A protein surface that mixes exposed hydrophobic side chains with charged ones poses a double problem: a binder must cover the greasy patches without stranding the neighboring charges away from water. The site considered here, on a HIT domain-containing protein, is such a surface, built largely from loops.

Target sequence: MATLFSKIIDGEIPGHFVWKDDVCVAFLVIDPFTDGHTIVVPRAEVDQWTDAEDDVLAHLTRVAKQIGLAQKSAFSAERAGLMVMGYEVPHLHVHVWPTTSIADFDLFKIVTHGEDQQVLAANADRLRTALRDLGHDDVVAG

The starting design is a 75-residue minibinder: SDLYADATALRKAYRATIAAIEEEAKKNAGKGGEAERKTYQDALKAYKEHKRNVAQLQLDYAEEERAKKKELNGQ

Predicted complex (target, then binder):
């Protein structure tokens, strides 16, 4: 059975994509820690990051860096957070989210933003613009 | 049903749970490390349950859409 993230990649579930290349995609989460929270997801159904091929893992990290740079610009964030957890969905996904203080790493107290569709779409557009400004026109999606 | 509206309802319920845990933590302030450990464990449990519910919501959406397509095609 295809994973939740494969269903999003295949269009069975809607997603606000910001990046698509041959190896991975990136899209905003519907349950964000902060505005602009994105996951980078390999197209291959790899469960744990420690199971990933080295070149895939390196690629995911390079994409996550570009997403983080775009987040800092688009959301005026001091830093970008980076996390792999994986206990909810058995498909490798790298979390990248804008942060401005250590409080944005308190997963239990981070208000999961009640973003409606319009806010989520606007945040995706802000990221797409920032990624294009970084020179990634050919892989920006959406 | 509307995936985004349902996700918003789950976030609201989660926020209420975290607020209740934080309120209980205020009542137990200064009672030592065991009380702080319980607060952490309660918050972790609530967080895990919330993330699982959001994932299940998305899977349920996909099943509902597939069922709608099958019903229309089987007319």
């Amino acid at each position: 059975m295809a994973t939740l993230f494969s269903k999003i990649i295949d269009g069975e579930i809607p997603g606000h994509f910001v990046w698509k290349d041959d190896v991975c995609v990136a899209f905003l989460v519907i349950d964000p820690f902060t505005d602009g929270h994105t996951i980078v997801v390999p197209r291959a159904e790899v469960d744990q990051w420690t199971d990933a091929e080295d070149d895939v893992l390196a690629h995911l990290t390079r994409v996550a860096k570009q997403i983080g740079l775009a987040q800092k610009s688009a959301f005026s964030a001091e830093r970008a957070g980076l996390m792999v957890m994986g206990y909810e969905v058995p498909h490798l996904h790298v979390h990248v989210w804008p942060t401005t203080s250590i409080a944005d790493f308190d997963l239990f107290k981070i208000v999961t933003h009640g973003e409606d569709q319009q806010v989520l779409a606007a945040n995706a557009d802000r990221l797409r613009t920032a990624l294009r400004d970084l020179g990634h026109d050919d892989v920006v999606a959406g | 049903s509307d995936l985004y509206a349902d996700a918003t309802a789950l976030r609201k319920a989660y926020r209420a749970t975290i607020a209740a845990i934080e309120e209980e933590a205020k009542k137990n302030a200064g009672k030592g490390g065991e009380a702080e450990r319980k607060t952490y464990q309660d918050a972790l449990k609530a967080y895990k349950e919330h993330k699982r519910n959001v994932a299940q919501l998305q899977l349920d959406y996909a099943e509902e859409e597939r069922a709608k397509k099958k019903e229309l095609n089987g007319q």

Two binder helices face the site. Helix 1 runs from the target's Pro14 and Gln117 toward its Phe108 loop, and helix 2 returns past the target's Asp31 and Ile30 to its Leu4 and Ile13. Each mutant is made from the current lead, initially the starting design, and compared with it. All structures and shifts in binding are computed predictions, unconfirmed by measurement.

R11N is worth a look, because it is predicted to impair binding. Arg11, on helix 1, lies against the target's Asp31, whereas Asn11 hydrogen-bonds to the backbone of target Tyr87. The binder shifts, and its Tyr14, Tyr40 and Leu44 lose their contacts with target Phe108. In this background, the shorter, neutral side chain seems unable to hold the original placement, and the change is set aside.

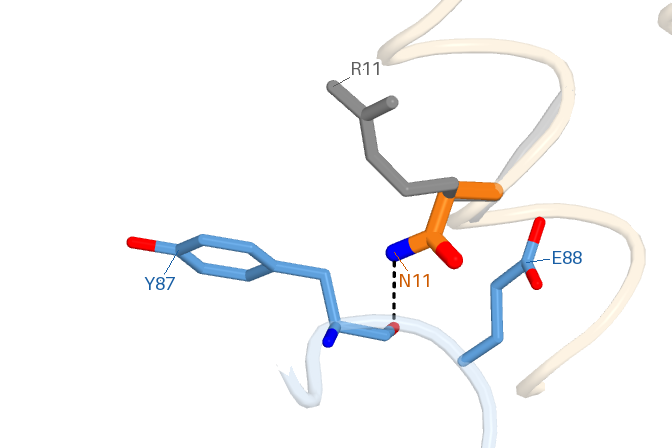
R11N near target Tyr87 and Glu88, with the old binder laid onto the new pose; the old side chain is gray, the new one orange and target residues blue. Only one of the repeated predictions is pictured each time, with dashes for its possible hydrogen bonds; the description keeps to bonds found in a majority of the models.

The T8R mutant's modelled grip on the target is about as tight as before. Thr8 of helix 1 only grazes target Glu115, while arginine rests against it and forms a salt bridge with target Asp116. Binder Tyr14 also settles against target Phe108. The charges are complementary, but the cost of desolvating and ordering a long side chain may offset the gain. The current lead stays.

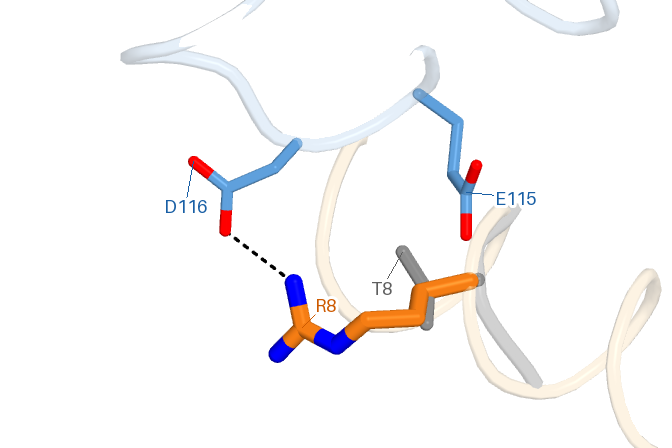
T8R beside target Glu115 and Asp116.

After T8R, A43K and A55I together, predicted affinity is greatly reduced. The two alanines sit on helix 2, Ala43 against target Phe108 and Ala55 just within reach of target Leu4. The mutant cannot be placed reliably on the target, so no new contacts explain the loss, and no single change can be blamed.

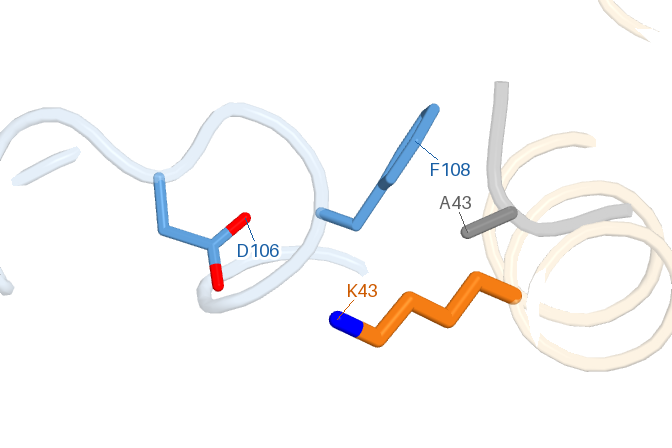
A43K with target Asp106 and Phe108.

V54E is computed to be strongly unfavorable. Val54 of helix 2 nestles against the target's Ile30 and Asp31, and with glutamate no convincing complex emerges. A carboxylate here would probably be a poor neighbor to both, shielded from water by the isoleucine and repelled by the aspartate.

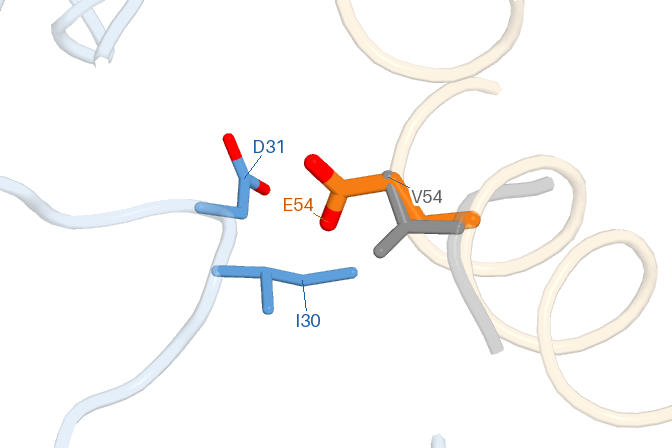
V54E laid onto the earlier design's pose, with target Ile30 and Asp31.

Against the target, the form carrying Y4R, R52A and Y61R is predicted to perform far worse than the current lead. Binder Tyr4 lies among target His16, Ile30, Gln117 and Leu120, binder Tyr61 covers target Ile13 and Pro14, and binder Arg52 merely brushes target Glu88. The mutant's position is uncertain. Trading aromatic rings for charges on partly hydrophobic surfaces is a plausible cause, although the changes are not separated.

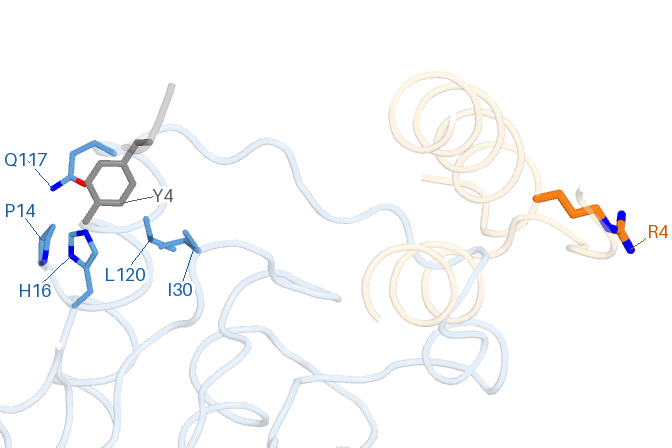
Y4R laid onto the earlier design's pose, with target Pro14, His16, Ile30, Gln117 and Leu120.

K51N deserves attention, because it is expected to impair binding severely. Lys51 of helix 2 forms a salt bridge with target Asp31 and lies along target Glu88. Asparagine has neither the charge nor the reach to serve this acidic pair, which may be why the mutant finds no dependable binding mode.

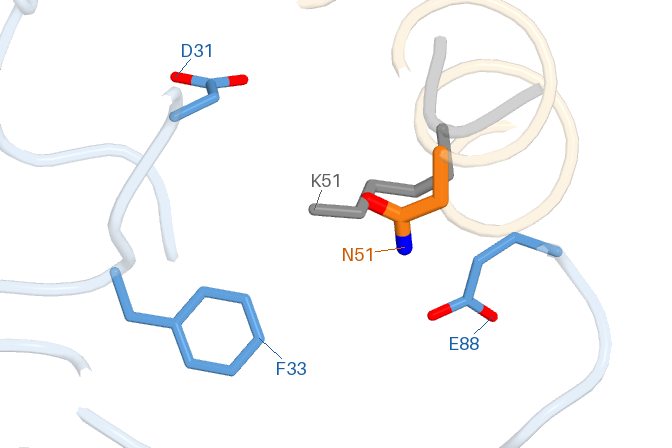
K51N with target Asp31, Phe33 and Glu88.

The Y4L mutant's predicted grip is looser than before. Leucine, near the start of helix 1, still touches target Ile30, Gln117 and Leu120, and a backbone hydrogen bond links it to Gln117. Contact with target His16 is gone, however. Hydrophobicity alone apparently replaces only part of what the longer, hydroxyl-bearing ring provides.

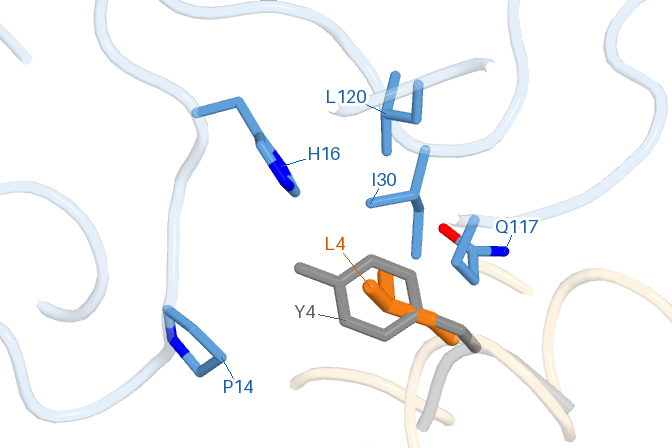
Y4L among target Pro14, His16, Ile30, Gln117 and Leu120.

After T8R, R11N and A55I together, computed affinity is improved. Binder Arg8 again pairs with target Asp116. Binder Asn11 now hydrogen-bonds to the backbone of target Ile30 and touches target Asp31 and Glu115, while Ile55 reaches target Leu4, Glu88 and Val89, a patch that alanine scarcely met. In exchange, binder Tyr47 leaves target Leu107, and binder His50 loses its packing against Asp31.

R11N alone is unfavorable and T8R alone neutral, so either the added hydrophobic bulk outweighs a penalty or the changes cooperate. All three pass into the current lead.

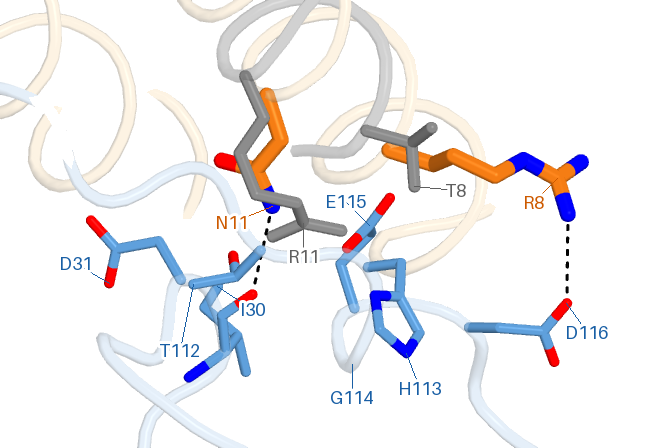
R11N and T8R with target Ile30, Asp31 and the stretch from Thr112 to Asp116.

V54K is strongly unfavorable in the prediction. The binder gives up valine's fit against target Ile30 and Asp31, and no well-defined complex results. Lysine might seem a natural partner for the aspartate, but both signs of charge now fare badly, suggesting that the position needs a compact, nonpolar side chain.

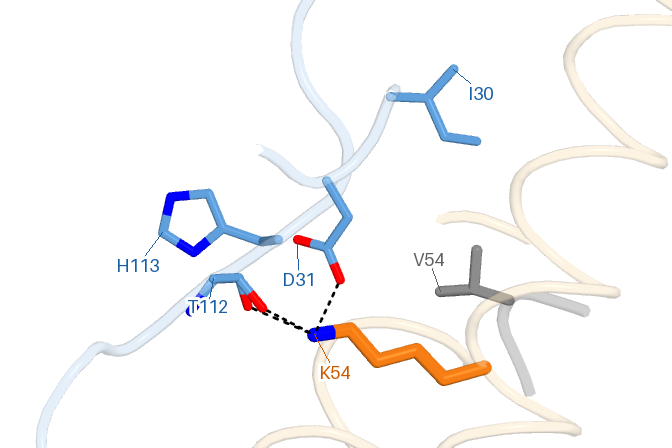
V54K with target Ile30, Asp31, Thr112 and His113.

The L3S form is modelled to perform far worse than the current lead. Leu3, at the tip of helix 1, rests on target Pro14, whereas serine makes no lasting contact. A small hydroxyl group presumably cannot cover the nonpolar face of the proline ring.

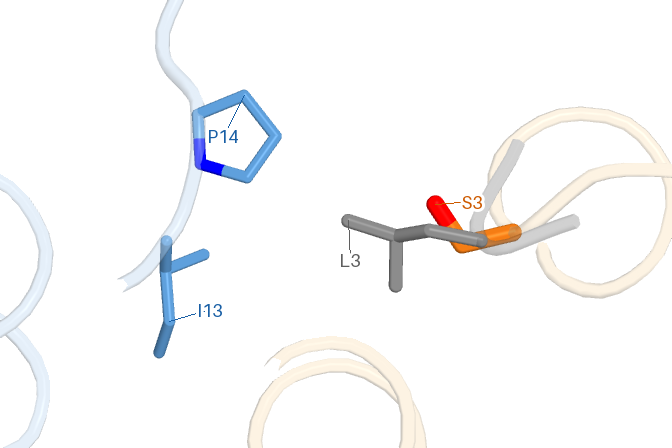
L3S beside target Ile13 and Pro14.

E22Q merits a look, because it is predicted to improve binding. In the current lead, Glu22 of helix 1 only skims target Lys109; Gln22 instead skims target Asp106, and binder Gln58 gains contact with target Ile13. Removing a negative charge near an aspartate may help, but such faint contacts do not settle the cause. The change is carried forward.

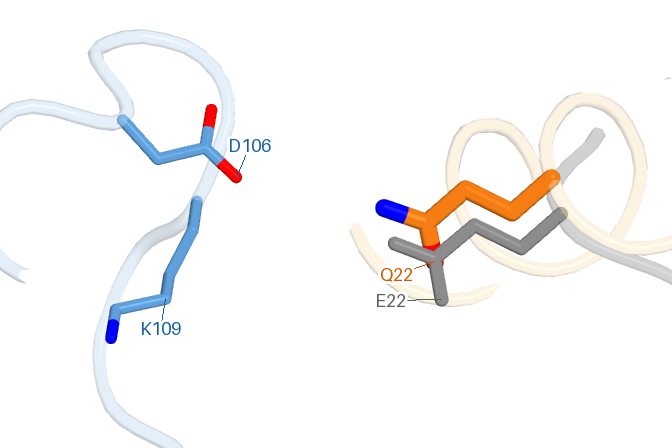
E22Q with target Asp106 and Lys109.

The Y47I mutant's computed grip is hardly tighter or looser than before. Either side chain at this helix 2 position leans on target Phe108. Binder Ile18 gains contact with that ring, and binder Arg15 trades packing against target Ile110 for a hydrogen bond to its backbone, while binder His50 loses its hydrogen bond to target Asp31. Gains and losses appear to cancel, and Tyr47 stays.

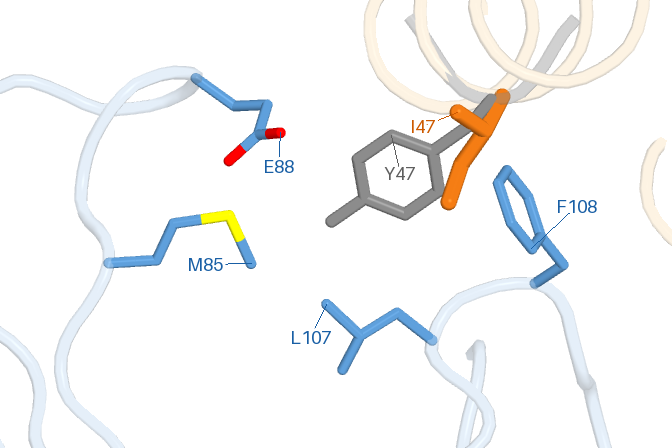
Y47I with target Met85, Glu88, Leu107 and Phe108.

After Y4Q, K51N and R66Y, expected affinity is sharply reduced. The binder loses the ring that meets target Gln117 and Leu120, the lysine paired with target Asp31, and the helix 2 arginine paired with target Glu12. No trustworthy arrangement remains. Any relief of repulsion between Arg66 and target Lys7 seems insufficient, and K51N, already damaging alone, could account for much of the loss.

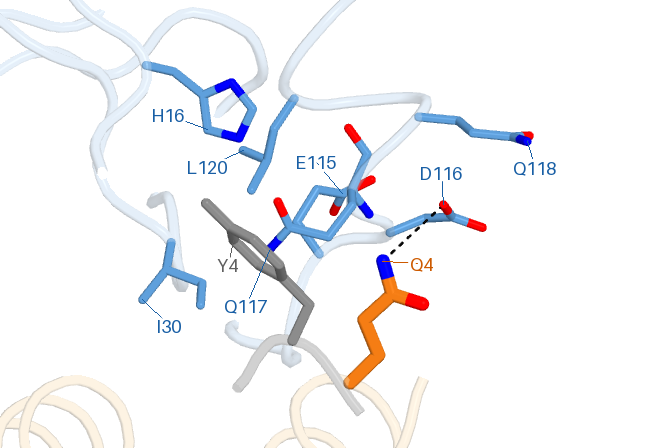
Y4Q near target His16, Ile30, Gln117 and Leu120.

The combination of Y4Q, A7Y and R8N is predicted to be highly unfavorable. On helix 1, Gln4 keeps target Gln117 but loses Leu120. Tyr7 meets target Ile30 and Gln117 where alanine met Glu115, and Asn8 gives up the salt bridge to target Asp116. The binder shifts, breaking hydrogen bonds from its Asn11 to target Glu115 and from its Tyr14 to target Phe108. New bulk and lost anchors may both displace the helix.

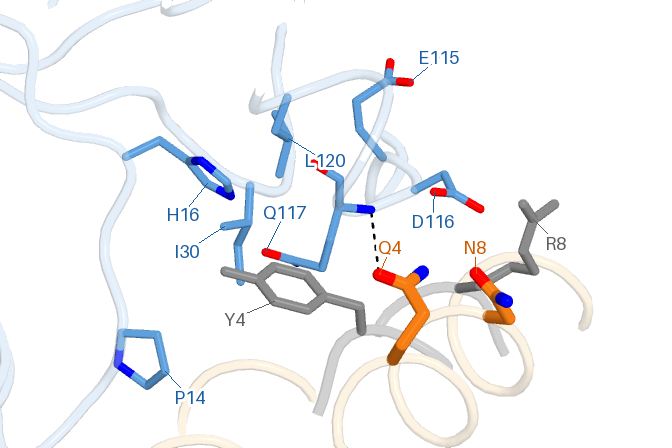
Y4Q and R8N with target Ile30, Glu115, Asp116, Gln117 and Leu120.

Against the target, the R8Y form is computed to perform on a par with the current lead. Tyrosine lies against target Glu115 and Asp116 without the salt bridge, and binder Asn11 loses its hydrogen bond to Glu115. Positive charge thus appears dispensable at position 8, in keeping with the neutral result for T8R. Arg8 is retained.

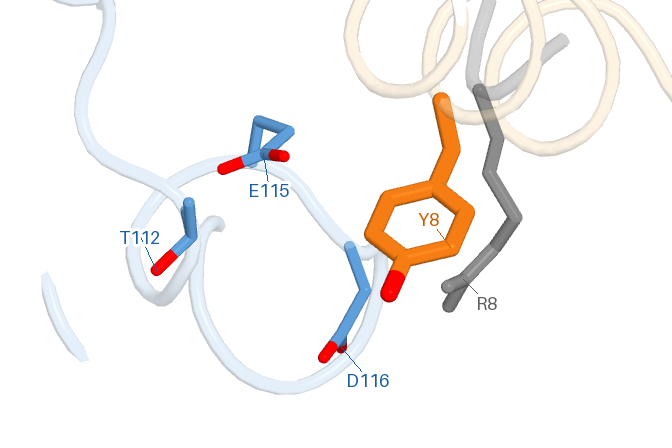
R8Y with target Thr112, Glu115 and Asp116.

A43K is worth examining, because it improves modelled binding. Both alanine and lysine at this helix 2 position touch target Phe108, so the contacts offer little explanation. Lysine's methylene groups may cover more of the ring, or its charge may suit the acidic target. The change joins the current lead, which now contains all of the poorly ranked T8R, A43K and A55I combination. Their effect evidently depends on the surrounding sequence.

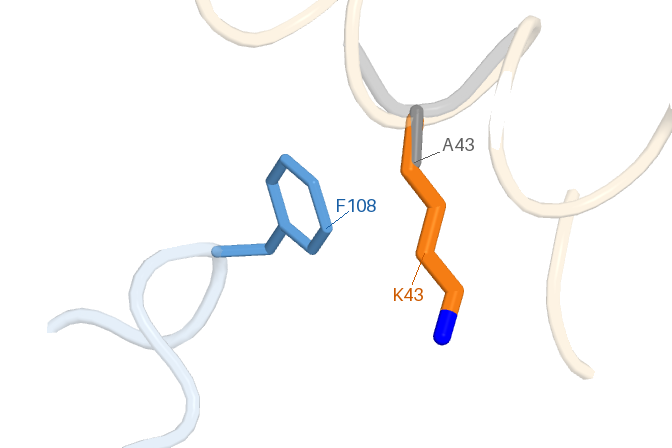
A43K beside target Phe108.

The Y14M mutant's predicted grip is much looser than before. Tyr14 of helix 1 presses against target Phe108 and Ile110 and hydrogen-bonds to the Phe108 backbone. With methionine, the binder has no clear position on the target. A flexible thioether probably cannot replace a rigid ring that also fastens the loop through its hydroxyl.

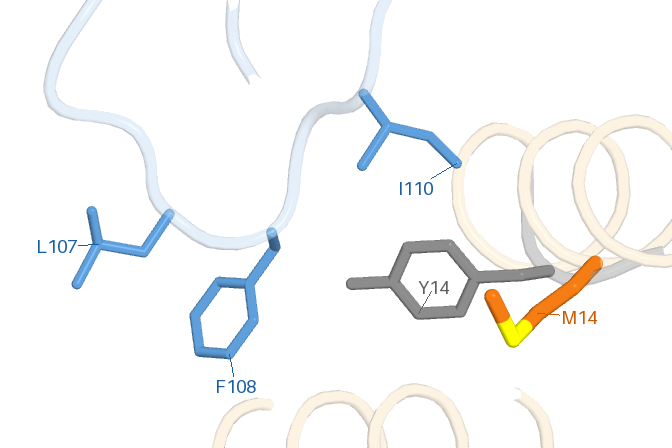
Y14M laid onto the earlier design's pose, with target Leu107, Phe108 and Ile110.

After Y47H, H50W and Q58Y, computed affinity is greatly reduced. In the current lead, Tyr47 contacts target Met85 and Phe108 and hydrogen-bonds to target Glu88, His50 hydrogen-bonds to target Asp31, and Gln58 fits among target Leu4, Ile13 and Ile30. The mutant yields no credible complex. Larger rings at positions 50 and 58 may crowd the face of helix 2, though the individual effects are unknown.

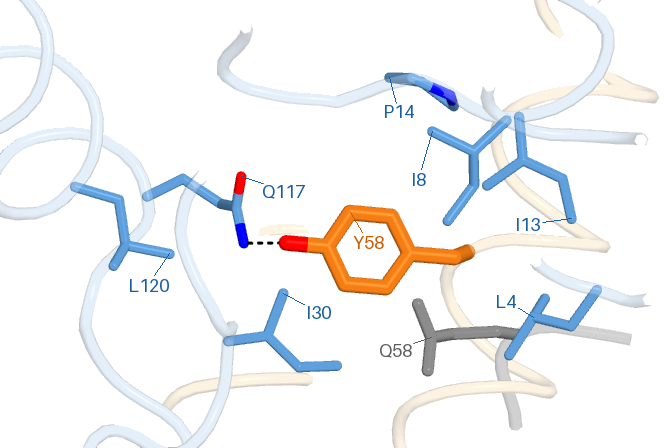
Q58Y near target Leu4, Ile8, Ile13, Pro14 and Ile30.

L3F, R15K and L44A together have essentially no predicted effect. Binder Phe3 still covers target Pro14, and binder Ala44 still touches target Phe108. Lys15 of helix 1 keeps target Ile110 and hydrogen-bonds to target Thr112, which arginine simply lay against. Binder Tyr4 loses target Leu120, and binder Gln58 loses target Ile30. Each change preserves nonpolar character or charge, which may explain the tolerance, although opposing effects could be hidden. None is adopted.

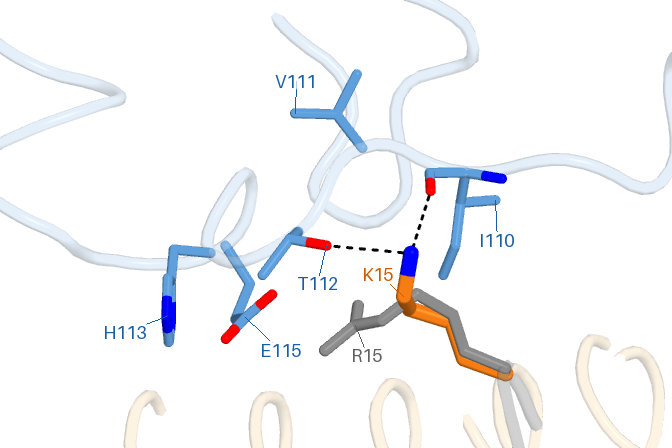
R15K with target Ile110, Val111, Thr112, His113 and Glu115.

The best design overall carries T8R, R11N, E22Q, A43K and A55I. Its interface is modelled with confidence, and it is predicted to bind far better than the starting design.

Its sequence is: SDLYADARALNKAYRATIAAIQEEAKKNAGKGGEAERKTYQDKLKAYKEHKRNVIQLQLDYAEEERAKKKELNGQ

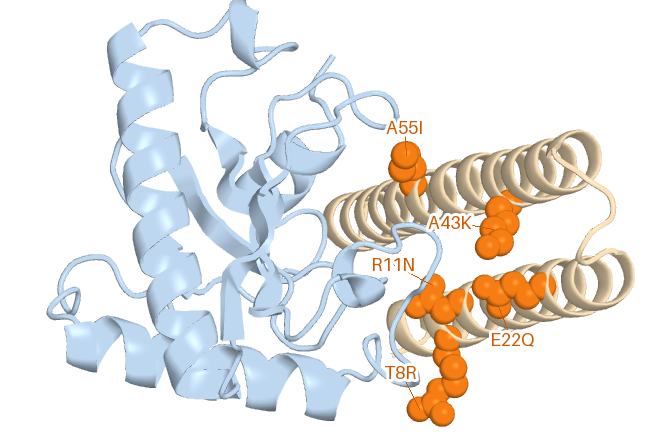
The whole final complex, with the target pale blue, the binder pale orange and side chains that differ from the start as orange spheres.

The predictions favor a binder that covers this target's hydrophobic patches and supplies polar partners beside them. On helix 1, that means a sizable nonpolar residue at position 3 over target Pro14, tyrosine at 4 against target Gln117 and Leu120, and tyrosine at 14 to hold the target's Phe108 loop. On helix 2, it means lysine at 51 for target Asp31 and a compact hydrophobe such as valine at 54 for target Ile30. Binder Ile55 and Asn11 are favored as part of a group with Arg8, and in that setting neutral Gln22 and then Lys43 each add predicted affinity.

Binder position 8 accepts threonine, arginine or tyrosine, and position 47 accepts isoleucine in place of tyrosine. The predictions disfavor either charge at 54, a small polar residue at 3, replacement of the tyrosines at 4 and 14, and a short neutral side chain at 51. They also favor judging each change in its context, since changes that accompany a loss in one background can belong to the best design in another.